# Fitting a nanobody to a DUF4034 domain-containing protein

A loop tryptophan stands out on this DUF4034 domain-containing protein, lying among the starting nanobody's framework and CDR side chains. All structures and outcomes here are computed, with no experimental confirmation.

Target: MGAHPNAGDTRAWRERLGWTFGLVSEDPLERAAALAQLVEVQRLTREALRKSNELWRLASSLGPEEHYKEPAFLQARQRYIEARSHSLPDGLWEWPWGGIAAWPGLPYALLYLEWEAKYPEDWTRYAKSWGTKKGLLRHLDKANHHHPSTETKLADLVVSAVERPYRCEDRWYARLARAIDNDDLRARLGHAAQSDNPWARYQASFVLWLLTTPDAPVSRHTWSMWLATRDTPKLGVRSAESTSG

Starting nanobody: QVQLQESGGGLVQAGGSLRLSCAASGRTYSVSGAGWFRQAPGKEREFVAAVVFLTDDTYYADSVKGRFTISRDNAKNTVFLQMNSLKPEDTAVYYCAGAVAYEPLTGRFFYDYWGKGTQVTVSS

Computed backbone of the complex, before any changes:
Amino acid sequence: MGAHPNAGDTRAWRERLGWTFGLVSEDPLERAAALAQLVEVQRLTREALRKSNELWRLASSLGPEEHYKEPAFLQARQRYIEARSHSLPDGLWEWPWGGIAAWPGLPYALLYLEWEAKYPEDWTRYAKSWGTKKGLLRHLDKANHHHPSTETKLADLVVSAVERPYRCEDRWYARLARAIDNDDLRARLGHAAQSDNPWARYQASFVLWLLTTPDAPVSRHTWSMWLATRDTPKLGVRSAESTSG
Amino acid sequence: QVQLQESGGGLVQAGGSLRLSCAASGRTYSVSGAGWFRQAPGKEREFVAAVVFLTDDTYYADSVKGRFTISRDNAKNTVFLQMNSLKPEDTAVYYCAGAVAYEPLTGRFFYDYWGKGTQVTVSS
Repeated sequence: MGAHPNAGDTRAWRERLGWTFGLVSEDPLERAAALAQLVEVQRLTREALRKSNELWRLASSLGPEEHYKEPAFLQARQRYIEARSHSLPDGLWEWPWGGIAAWPGLPYALLYLEWEAKYPEDWTRYAKSWGTKKGLLRHLDKANHHHPSTETKLADLVVSAVERPYRCEDRWYARLARAIDNDDLRARLGHAAQSDNPWARYQASFVLWLLTTPDAPVSRHTWSMWLATRDTPKLGVRSAESTSG
Repeated sequence: QVQLQESGGGLVQAGGSLRLSCAASGRTYSVSGAGWFRQAPGKEREFVAAVVFLTDDTYYADSVKGRFTISRDNAKNTVFLQMNSLKPEDTAVYYCAGAVAYEPLTGRFFYDYWGKGTQVTVSS
């Protein structure tokens, strides 16, 4: 199996970001407190970034690479790094060298995705980053193995994504579905495809088709082609999409 | 403490290829991305390539576009620079560098950690 984060790294991440679990709490008071904390850390991060950029420009005016020697700039940069490490999505941009293996940020990456699924208006207003969402899903897709608890959360996210109106970058959940494919996920998607929910009928059916058609690229073009096939009945017989590979 | 270590340098004929590797040690080290730089004798250090870890976006100096590829291996915690179609003007000490924070408005890094460098020599 892959490497695991050490206890010190896990504790440090919890100290910086443990409060973010309030963002998905069923208790509205806990959510409000977490949102207030988020607004404050984002304000501090913006302020620290402005100071860091100001001192960067001043140090750079003294000559090439002078900023590496300037104590005021280096201090301002350290304060910016510290501030952003307490924030979402900014804190999720700090990864182990070279890869995602044994990343102590994984619970908070899953939280960020779960937050969009559960409270999409809060997520959109306070911490929207389509690039972060895409990047997290791409790396989760590329991982060779997930702990069972992580795999369960990812399956829940995939099912949630097909049961809602399409949100930017949700197509990466279709790619993730291939990475975590199993009989239970396929059964859940099959149930969603037969539901009264119009989003689920189309989106779950498409993901099931992708699972049975592994060579098809996960793209807007593939979606359009698949959808057109569903809407082109044969003479005298209406055709459903093919699920056999 | 975090240390970056380059490897894979050496002597190669023009038109040849080399693959540089960069590994990191240290338990508190977290980064947003990595870069490669080079410095020829008597010249200033210049940017070669960079990768953003979250997005896998890559950036290249114009002088190396199409010949060099930056990449990383999730399983090996290693950043690579594949250098193809090497030219004598590519001769330099190559440095790997790590950036703690990605600057979102500029799409650039400030590089906080640097390796000691590895020599690449391209002969005619």

That tryptophan is the target's Trp97. Numbering runs sequentially along each chain, and mutations are always in the binder.

## 1. V100S

If the starting design acquires V100S, which way does predicted binding move? Probably nowhere. In CDR3, Val100 rests against the target's Ile81, while the smaller, polar serine only grazes Ile81 and Arg77. This hydrophobic contact seems dispensable, and valine stays.

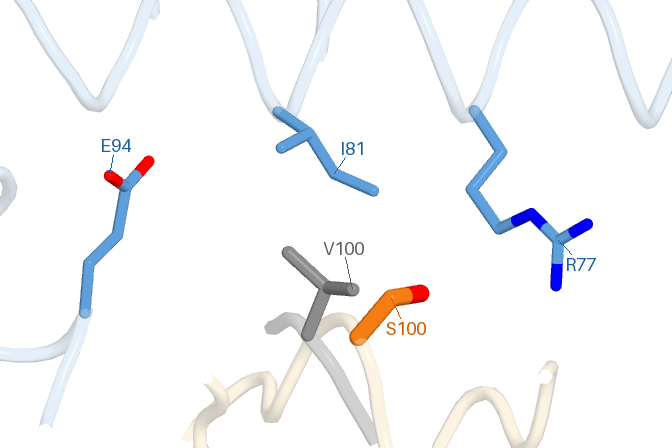
V100S beside target Arg77, Ile81 and Glu94, with the old side chain gray, the new one orange and target residues blue. Dashes in these pictures mark polar contacts in a single prediction; the description keeps to bonds found in a majority of the models.

## 2. L54M and G98W

On a budget for improvements only, does L54M with G98W qualify? No, predicted binding falls. CDR2's Leu54 nestles among target Trp93, Trp95, Thr132, Gly135 and Leu136, and CDR3's Gly98 skims target Trp97. The mutant cannot be placed reliably, so contacts cannot explain the loss or assign it to either mutation.

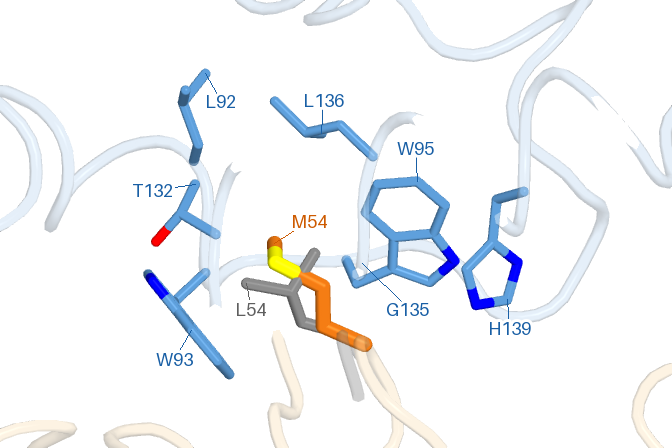
L54M with target Trp93, Trp95, Thr132 and Leu136.

## 3. P104R

Is the P104R mutant predicted to bind more tightly or more loosely? More tightly, and it becomes the best design so far. CDR3's Pro104 has no consistent partner. Arginine forms a salt bridge with target Asp90 and lies against Trp93, so its long chain and positive tip probably both help.

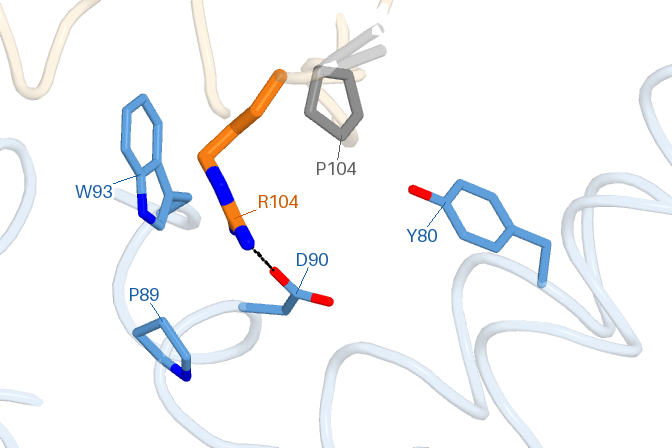
P104R with target Tyr80, Pro89, Asp90 and Trp93.

## 4. S30T and A101Y

Do S30T and A101Y together improve or spoil modelled binding? They spoil it badly. CDR1's Ser30 touches target Glu94, a contact threonine loses. In CDR3, tyrosine trades Ala101's contact with target Arg84 for Tyr80 and Ile81. Added bulk may be the problem, though neither mutation is tested alone.

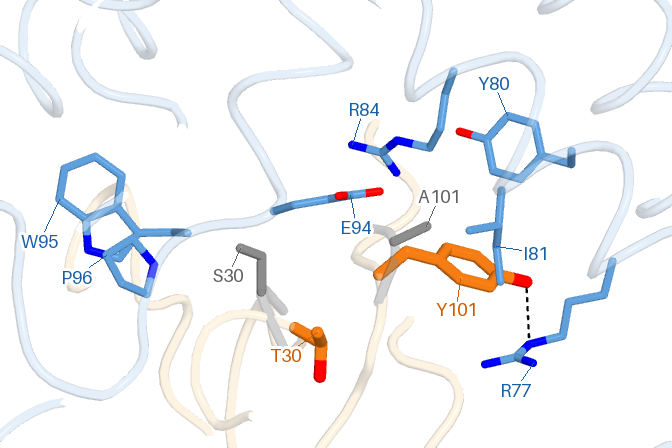
S30T and A101Y with target Tyr80, Ile81, Arg84 and Glu94.

## 5. F53S and L54Q

Suppose the best design so far gains F53S and L54Q: where does predicted binding go? Sharply down. Phe53 leans on target Trp95 and Trp97, next to Leu54's pocket, and both binder residues hydrogen-bond to target His139 through their backbones. The mutant has no dependable modelled arrangement, but polar replacements plausibly suit this aromatic surface poorly.

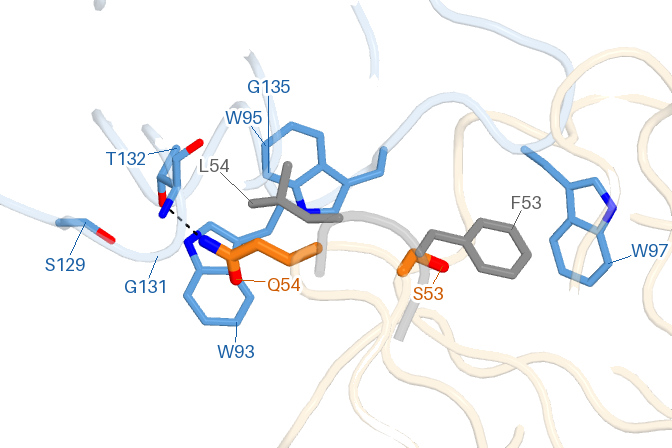
F53S and L54Q with target Trp93, Trp95, Trp97 and Thr132.

## 6. V100I

Does V100I earn a place if only predicted gains count? No, the result is about level. Isoleucine meets target Ile81 just as valine does. Like the serine mutant, it suggests a tolerant position.

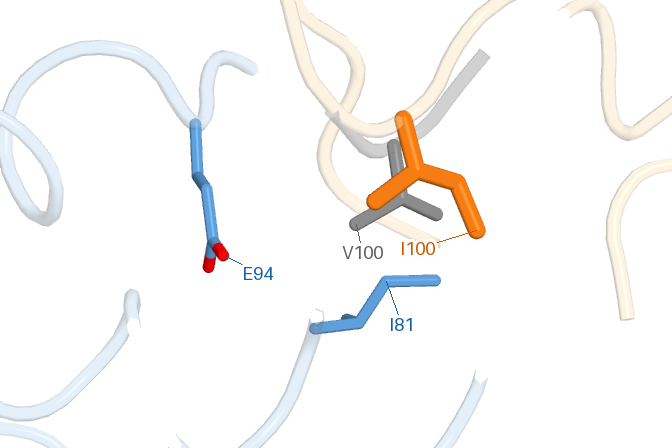
V100I beside target Ile81 and Glu94.

## 7. L54W

Relative to the best design so far, is L54W tighter or looser in the model? Much looser. Tryptophan still touches target Trp93, Trp95 and Thr132 and reaches Gly131, but loses Gly135, Leu136 and the His139 hydrogen bond. Binder Val31 and Ser32 also lose their hydrogen bonds to the target's backbone. The ring appears too large for leucine's pocket.

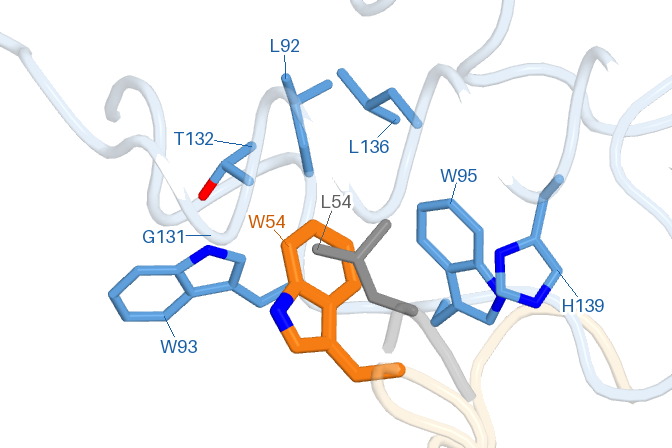
L54W with target Trp93, Trp95, Gly131, Thr132, Leu136 and His139.

## 8. S30D and A34E

Is S30D with A34E expected to help or harm binding? It harms it greatly. Position 30 moves from target Glu94 to His4. CDR1's Ala34 lies against target Trp97, but glutamate finds no stable partner, and framework Leu4 and Ala24 lose that ring too. Negative charge beside Glu94, or in the nonpolar space around Trp97, could be responsible.

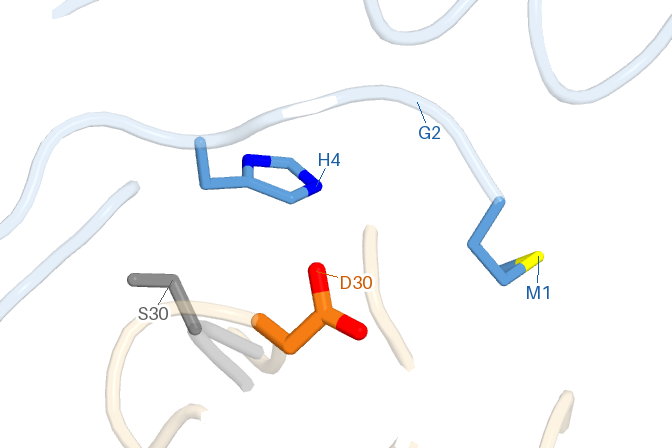
S30D with target Met1, Gly2 and His4, the old binder superimposed on the new pose.

## 9. E103H

With E103H added, which direction does computed binding take? Downward. CDR3's Glu103 touches target Leu49 and forms a salt bridge with Arg77. Histidine hydrogen-bonds to that arginine and meets Tyr80, but, being mostly neutral, probably cannot replace the charge attraction.

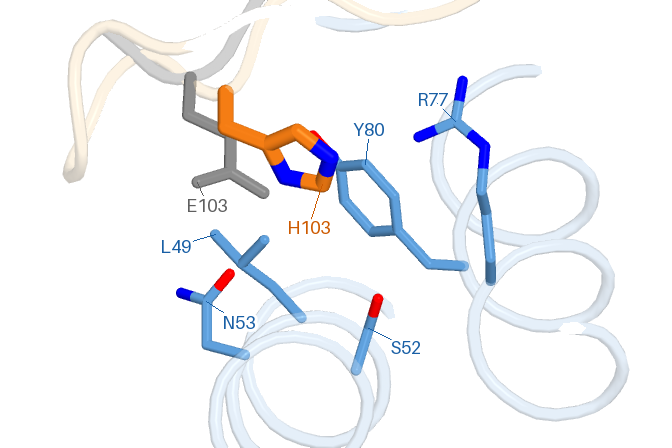
E103H with target Leu49, Arg77 and Tyr80.

## 10. D56E and G107K

If only improvements are worth making, does D56E with G107K qualify? Yes, predicted binding rises, and both mutations carry forward. In CDR2, glutamate keeps Asp56's salt bridges to target Arg138 and Lys142, and its longer chain also rests against Arg138 and His139. CDR3 position 107 lacks a lasting contact as either glycine or lysine. Glutamate offers the visible explanation, but its contribution is not isolated.

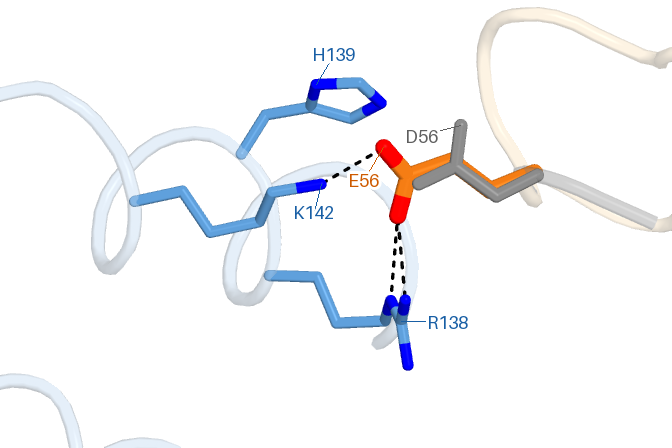
D56E with target Arg138, His139 and Lys142.

## 11. Y29G and L54I

Does Y29G with L54I tighten or loosen the predicted complex? It loosens it. CDR1's Tyr29 covers target Asp9, Pro96 and Pro104, whereas glycine merely brushes Pro96 and Trp97. Isoleucine keeps Leu54's contacts except for target Thr132. The missing ring, the altered branching or both could account for the drop.

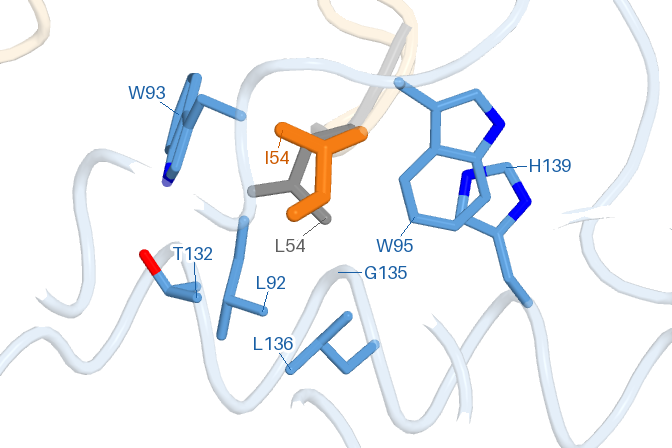
L54I with target Trp93, Trp95, Thr132, Gly135 and Leu136.

## 12. F53W and V100I

Do F53W and V100I improve or spoil expected binding? Seemingly neither, so they are left behind. Tryptophan keeps Phe53's contacts with target Trp95, Trp97 and His139, and swaps packing against Pro96 for a hydrogen bond to its backbone. Ile100 touches target His4 as well as Ile81. Position 53 apparently has room for a larger ring.

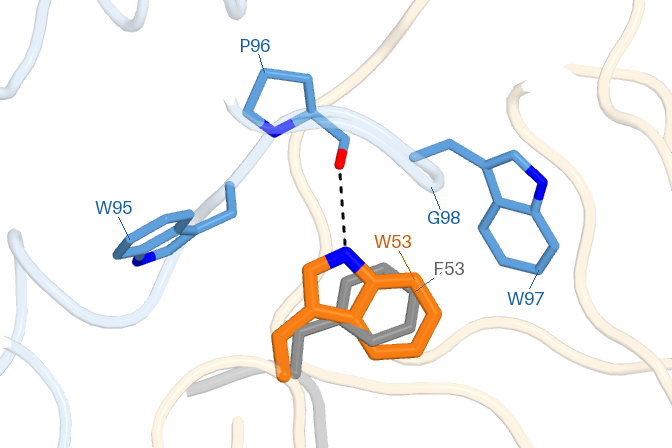
F53W with target Trp95, Pro96, Trp97 and Gly98.

## 13. D112V

Should the best design so far acquire D112V, how does modelled binding shift? It falls. CDR3's Asp112 forms a salt bridge with target Arg77, which valine hardly reaches. A nonpolar side chain can offer the arginine neither charge nor a hydrogen bond, which likely explains the loss.

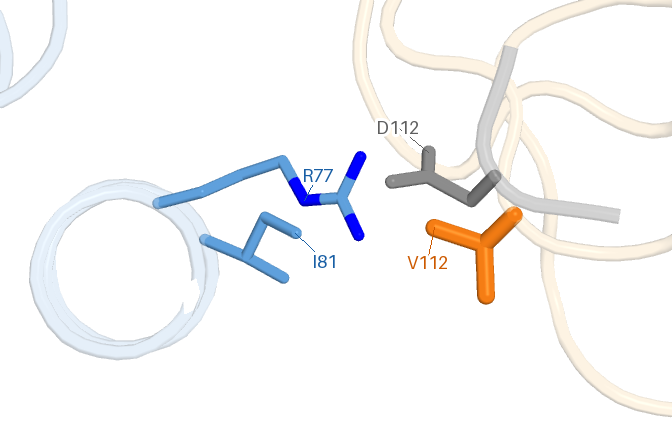
D112V beside target Arg77 and Ile81.

## 14. Y102V and D112S

Is Y102V with D112S worth a budget reserved for gains? Yes, predicted binding improves, and both are kept. In CDR3, valine preserves Tyr102's contact with target Trp93 and its backbone hydrogen bond to Arg84. Serine replaces the salt bridge to target Arg77 with a hydrogen bond, suggesting that a neutral polar partner can suffice. Binder Arg104 also gains target Pro89. The contacts do not clearly explain the gain, and neither mutation can claim it alone.

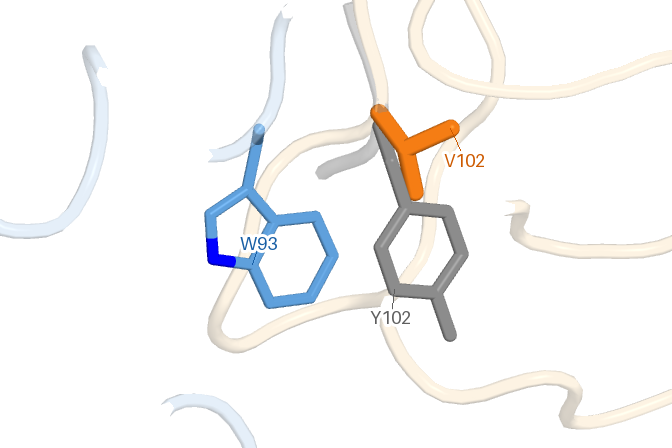
Y102V beside target Trp93.

## What this target wants

The best design overall carries D56E, Y102V, P104R, G107K and D112S. It is predicted to bind far better than the start, with a confidently modelled interface.

Final nanobody: QVQLQESGGGLVQAGGSLRLSCAASGRTYSVSGAGWFRQAPGKEREFVAAVVFLTEDTYYADSVKGRFTISRDNAKNTVFLQMNSLKPEDTAVYYCAGAVAVERLTKRFFYSYWGKGTQVTVSS

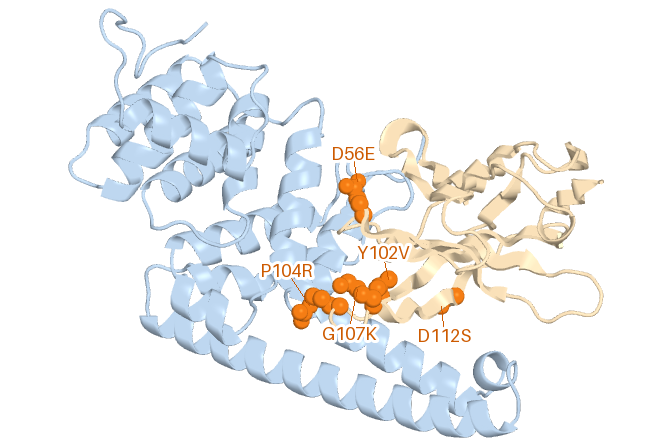
The final complex, with the target pale blue, the binder pale orange and side chains that differ from the start as orange spheres.

The predictions favor a nonpolar surround for target Trp97, including binder Leu4, Ala24, Val31 and Ala34. They favor an aromatic ring at binder position 53 and leucine at 54, beside target Trp93 and Trp95.

Around that core, they favor complementary polar groups: binder Arg104 for target Asp90, Glu56 for Arg138 and Lys142, and a hydrogen-bonding side chain at 112 for Arg77. Glutamate fares better than histidine at 103, although its salt bridge is absent from the final model. Position 100 tolerates serine, valine or isoleucine.

The predictions argue against tryptophan at 54 and valine at 112. On the weaker evidence of paired mutations, they also discourage other replacements of Leu54, polar residues at 53, acids at 30 and 34, bulk at 30, 98 and 101, and removing Tyr29's ring.